Client: The target is a SWIM-type domain-containing protein: MNKDLDRIQSIVSEKRVKLHVFKPTQRKIWTVVGKGQEHWIDPDSNYCSCPGFYFGKLIGKTICYHLESAHLARHQNQVEEIVFSDDEFSDFLSGLIDDL

The starting nanobody is: QVQLVESGGGSVQAGGSLRLSCAASGNTSNIAAMGWFRQGPGKEREGVASIDLYEDYAYYTDSVKGRFTISQDNAKNTIYLQMNSLKPEDTAMYFCAGLEVLSRSLPPKDAKIYWGRGTQVTVSS

Consultant: All structures and binding outcomes here are predictions, not measurements.

Client: Numbering each chain sequentially, what do the binder's CDR3 substitutions S105V and I113L do?

Consultant: They are predicted to improve binding. S105 has no stable partner, whereas valine meets target I97. L113 keeps isoleucine's contact with target L58 and adds target F55, which binder F37 and A97 now also reach. Better hydrophobic coverage may explain the pair's gain. This variant becomes the current lead.

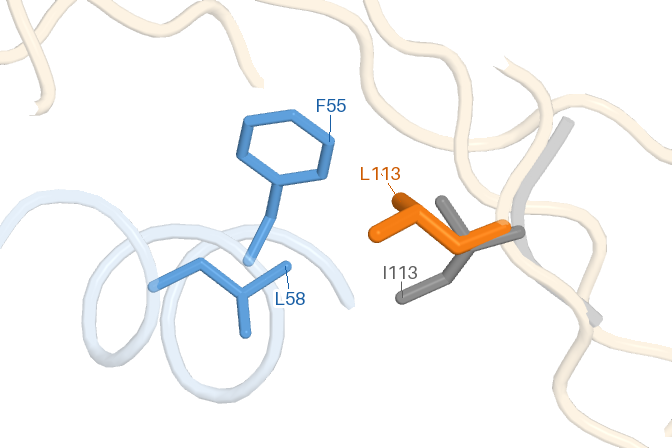
I113L beside target F55 and L58, with the old side chain gray, the new one orange and target residues blue. These views use one predicted model apiece and draw its polar contacts as dashes; the description keeps to bonds found in a majority of the models.

Client: What about A32G in CDR1, with L102Y and L106V in CDR3?

Consultant: Predicted affinity increases, and all three carry forward. Glycine loosens the contact with target P51, which binder Y54 now meets. L106 has no stable contact in the current lead, while valine grazes target Y47 and S49. Position 102 stays unengaged. These small shifts don't clearly explain the gain.

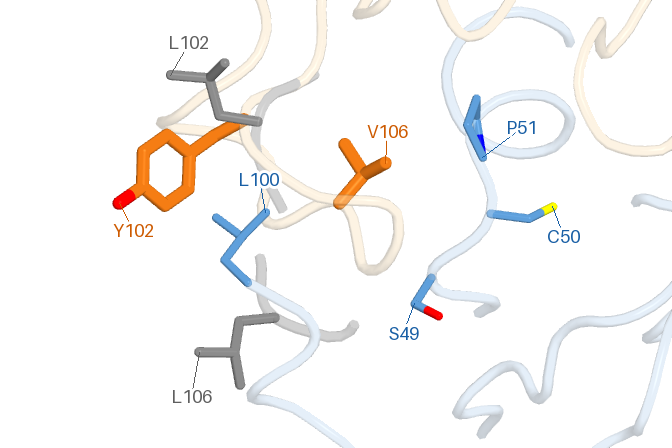
L106V and L102Y near target S49, P51 and L100, with the old binder overlaid on the new pose.

Client: And S50T in CDR2, with V101A and Y102G in CDR3?

Consultant: This variant is predicted to bind much more weakly. Threonine retains target F55 and adds I59, but binder F37 and A97 lose target F55. The extra methyl may disturb that cluster. Neither CDR3 position has a lasting contact before or after, though smaller residues could loosen the loop.

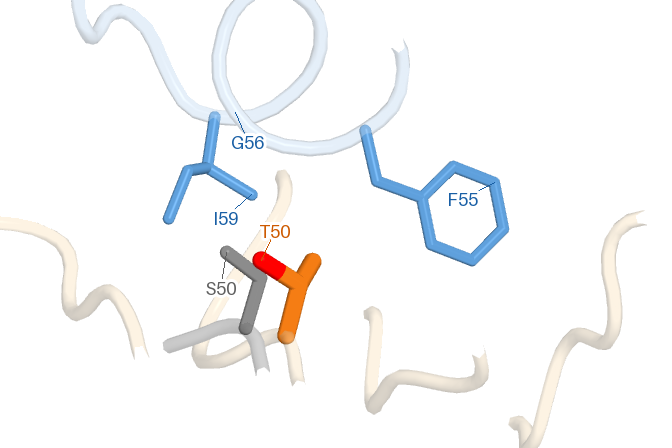
S50T beside target F55, G56 and I59.

Client: How does G32A in CDR1 fare with E55N in CDR2?

Consultant: Predicted affinity decreases sharply, and the binder cannot be placed reliably. E55 hydrogen-bonds to target H39, Y65, H66 and the K35 backbone; shorter, uncharged asparagine probably cannot sustain that network. G32A merely restores the starting alanine near target P51, so E55N is the likelier cause.

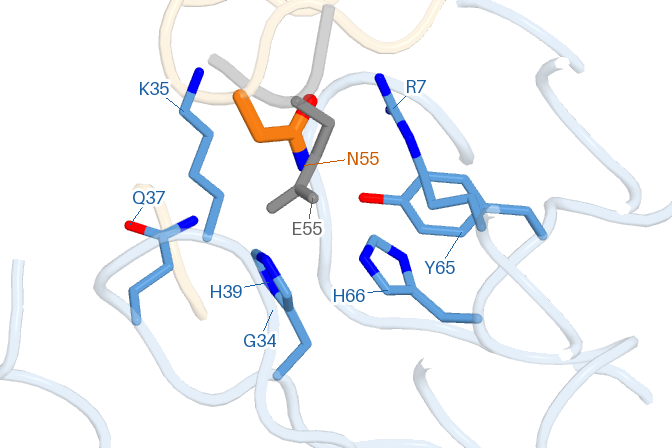
E55N among target K35, H39, Y65 and H66.

Client: What if CDR3 takes the reversions V105S and V106L?

Consultant: They are predicted to be neutral. Position 105 goes from no stable contact to brushing target Q37, S49 and I97. Position 106 still skims target Y47 and S49, adding I97. Such light contacts seem to matter little, and the current lead keeps both valines.

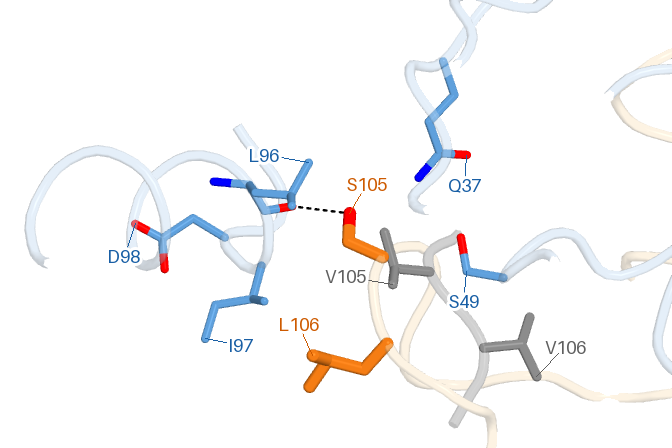
V106L and V105S near target Q37, S49 and I97, with the old binder overlaid on the new pose.

Client: What happens with E55K, Y57L and Y59L, all in CDR2?

Consultant: They are predicted to impair binding severely, leaving no dependable pose. Lysine reverses the charge within glutamate's hydrogen-bond network. The leucines replace Y57, which lies against target D4, R7 and Y65, and Y59, which meets target C64 and hydrogen-bonds to the Y65 backbone. Any of these losses could contribute.

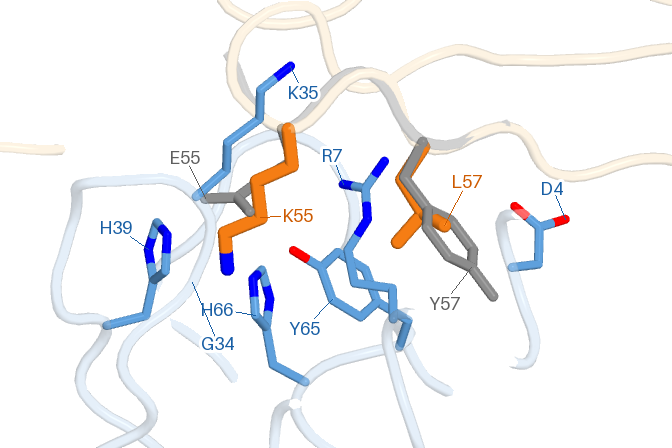
E55K and Y57L overlaid on the earlier pose, near target R7, H39, Y65 and H66.

Client: And S50A with Y57W in the same loop?

Consultant: The pair is predicted to bind more weakly. Alanine still meets target F55, and tryptophan retains target D4, R7 and Y65. However, binder Y59 loses its hydrogen bond to the target Y65 backbone, and binder E55 sits less closely against target H39. The larger ring may be shifting its neighbours.

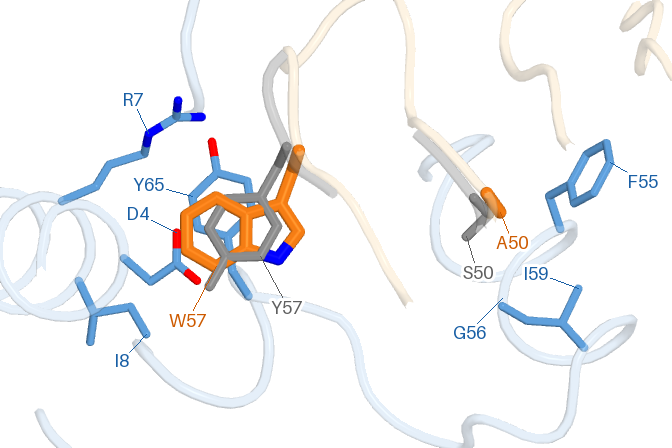
Y57W and S50A with target D4, R7, F55 and Y65.

Client: How about CDR2 substitutions E55I and Y59W?

Consultant: They are predicted to be strongly deleterious. The binding geometry is too uncertain to assign new contacts. Isoleucine cannot make glutamate's side-chain hydrogen bonds to target H39, Y65 and H66, and tryptophan lacks the hydroxyl that probably links binder Y59 to the target backbone.

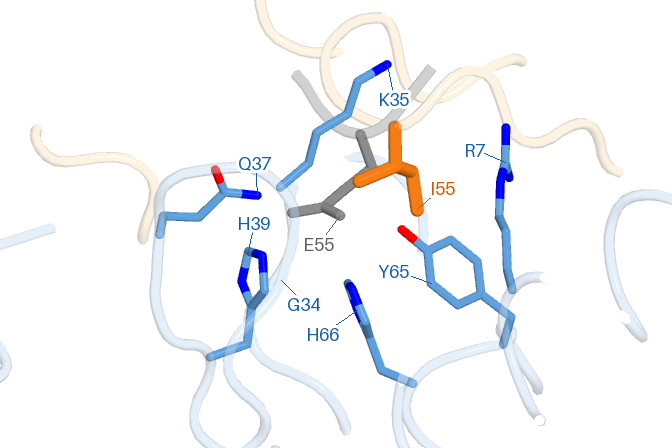
E55I among target K35, H39, Y65 and H66.

Client: What does S50T do alongside Y59M, also in CDR2?

Consultant: Predicted affinity decreases greatly. Methionine meets target G56 and K61 instead of C64 and the Y65 backbone. Threonine again adds target I59 while binder F37 loses target F55. That recurrence suggests crowding at binder position 50, though the missing tyrosine hydrogen bond could matter as much.

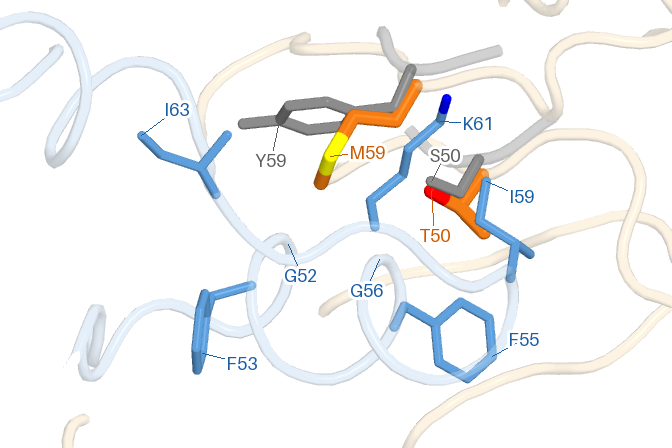
Y59M and S50T near target F55, G56, I59 and K61.

Client: And G35A in CDR1 with Y57P in CDR2?

Consultant: Much weaker binding is predicted, without a trustworthy pose. Proline removes the ring lying against target D4, R7 and Y65 and constrains the backbone. G35 only grazes target F55, but there may be little room for a side chain there.

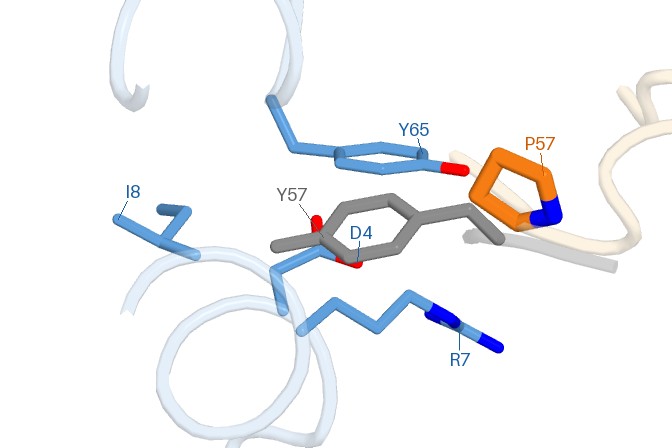
Y57P beside target D4, R7, I8 and Y65.

Client: What comes of A97L and S103H in CDR3?

Consultant: They are predicted to impair binding greatly. Histidine reaches target L100, where serine has no regular partner. Leucine keeps alanine's contact with target F55, but binder F37 and L113 both lose theirs. A bulky residue may be displacing the other partners of that ring.

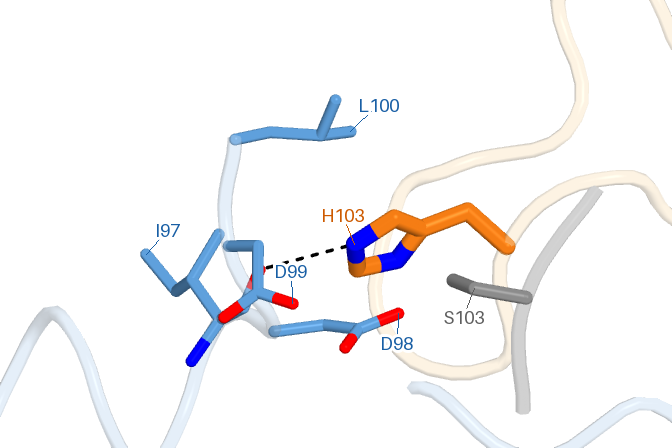
S103H near target I97, D98, D99 and L100.

Client: How do G35S in CDR1 and L99F in CDR3 fare?

Consultant: Predicted affinity decreases steeply, and no clear binding mode emerges. L99 fits against target P51, Y54 and F55, and binder G35 lies close to that same F55. Enlarging both plausibly overfills the space around it.

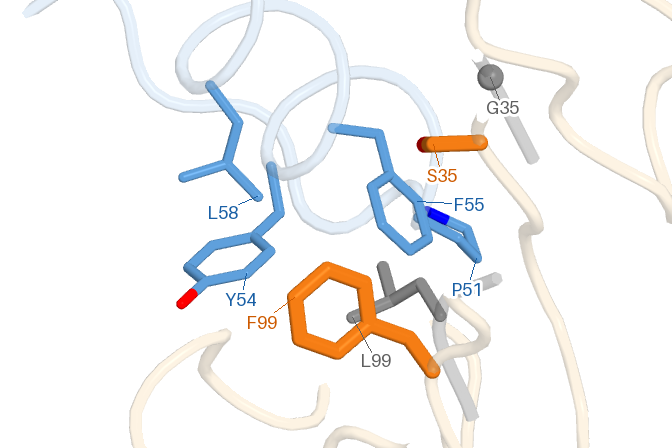
L99F and G35S beside target P51, Y54, F55 and L58.

Client: What about S50R and Y59N in CDR2?

Consultant: This variant is predicted to bind far more weakly, and its placement is unresolved. Arginine puts a long, charged chain where serine meets hydrophobic target F55. Asparagine is probably too short to replace tyrosine at target C64 and the Y65 backbone.

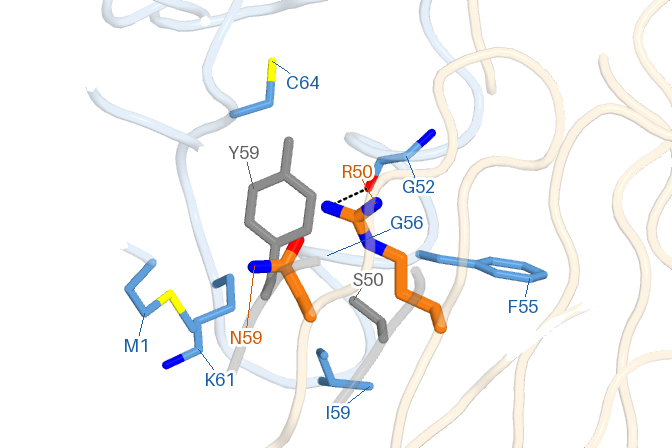
S50R and Y59N near target F55, I59, K61 and C64.

Client: And P107T with K109E in CDR3?

Consultant: This variant is predicted to bind more tightly and becomes the current lead. Unlike proline, threonine brushes target Y54; position 109 stays unengaged. Nearby, binder R104 gains hydrogen bonds to the backbones of target G95 and D98, and binder V106 meets target Y54, although binder E55 eases its packing against target H39. Removing proline may let CDR3 settle better, but the charge reversal could also contribute.

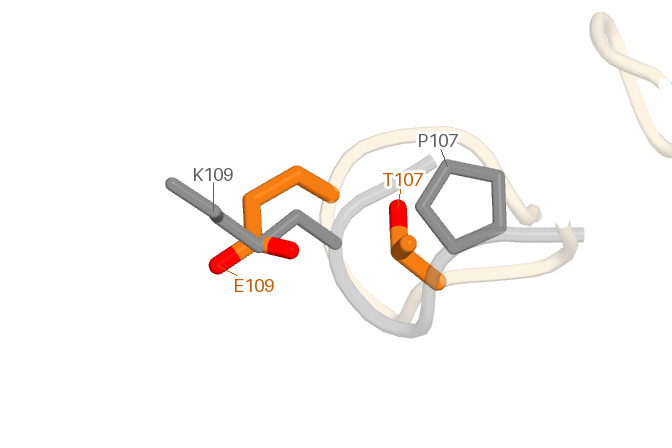
P107T and K109E, with no target residue close enough to draw.

Client: What do G35D in CDR1 and V105N in CDR3 do?

Consultant: They are predicted to be highly deleterious. Asparagine trades valine's contact with target I97 for hydrogen bonds to target H39, S49 and the E38 backbone. But aspartate presses against target F55, binder F37 loses target F55 and I59, and binder A97 loses target F55 too. Charge in this hydrophobic cluster probably costs more than the new bonds return.

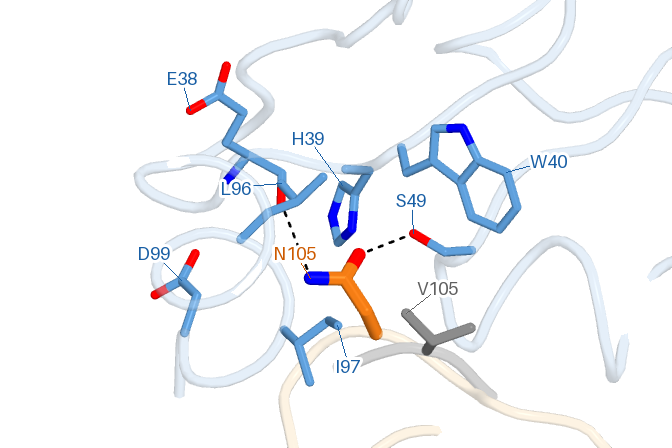
V105N among target E38, H39, S49 and I97.

Client: How about T28I in CDR1 with D110N in CDR3?

Consultant: Predicted affinity is essentially unchanged. Neither position engages the target consistently before or after, which may explain the tolerance, although binder R104 loses its contact with target I97. Neither substitution is kept.

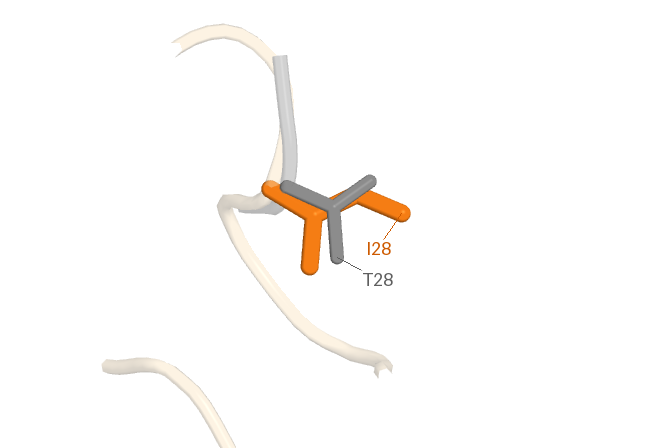
T28I, with no target residue close enough to draw.

Client: And A33K in CDR1, with G98E and A111R in CDR3?

Consultant: They are predicted to impair binding heavily, with no credible arrangement of the complex. A33 rests against target P51 and F55, and binder G98 skims the same ring, so long, charged replacements probably fit poorly. Binder A111 has no persistent contact, making it a less obvious cause.

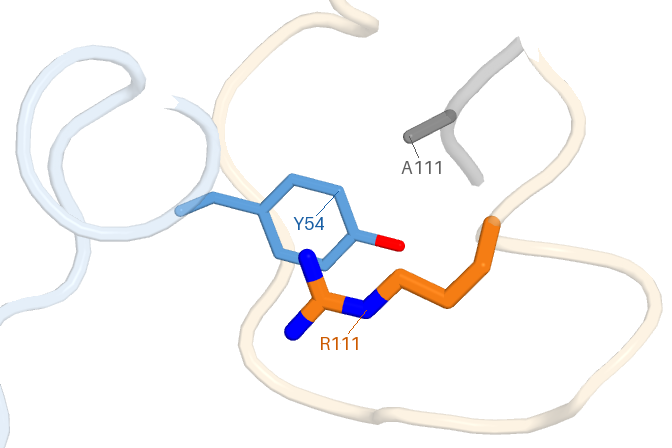
A111R overlaid on the earlier pose, near target Y54.

Client: Which design is best overall?

Consultant: The current lead, carrying A32G, L102Y, S105V, L106V, P107T, K109E and I113L. It is predicted to bind far more tightly than the starting nanobody, with a confidently modelled interface.

Its sequence is: QVQLVESGGGSVQAGGSLRLSCAASGNTSNIGAMGWFRQGPGKEREGVASIDLYEDYAYYTDSVKGRFTISQDNAKNTIYLQMNSLKPEDTAMYFCAGLEVYSRVVTPEDAKLYWGRGTQVTVSS

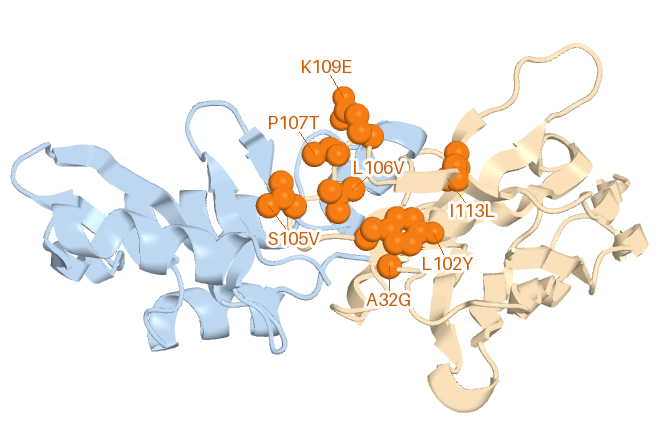
The final complex, with the target pale blue, the binder pale orange and side chains that differ from the start as orange spheres.

Client: What does this target want from a binder?

Consultant: The predictions favor a close hydrophobic fit around target F55 and neighbouring P51, Y54, L58 and I59. Binder F37, L99 and L113 supply the nonpolar bulk, while A33, G35, S50, A97 and G98 stay small.

In CDR2, they favor glutamate at 55, hydrogen-bonding to target K35, H39, Y65 and H66, with tyrosine at 57 against target D4, R7 and Y65, and tyrosine at 59 reaching the target backbone. CDR3 positions 105 to 109 look more adaptable: the best design has valines at 105 and 106, and the loop hydrogen-bonds to the backbones of target S49, G95, D98 and L100.

The predictions argue against adding bulk or charge around target F55, replacing binder E55, Y57 or Y59, or gaining peripheral contacts at the core's expense. Because every variant combines substitutions, each single-position preference remains an inference.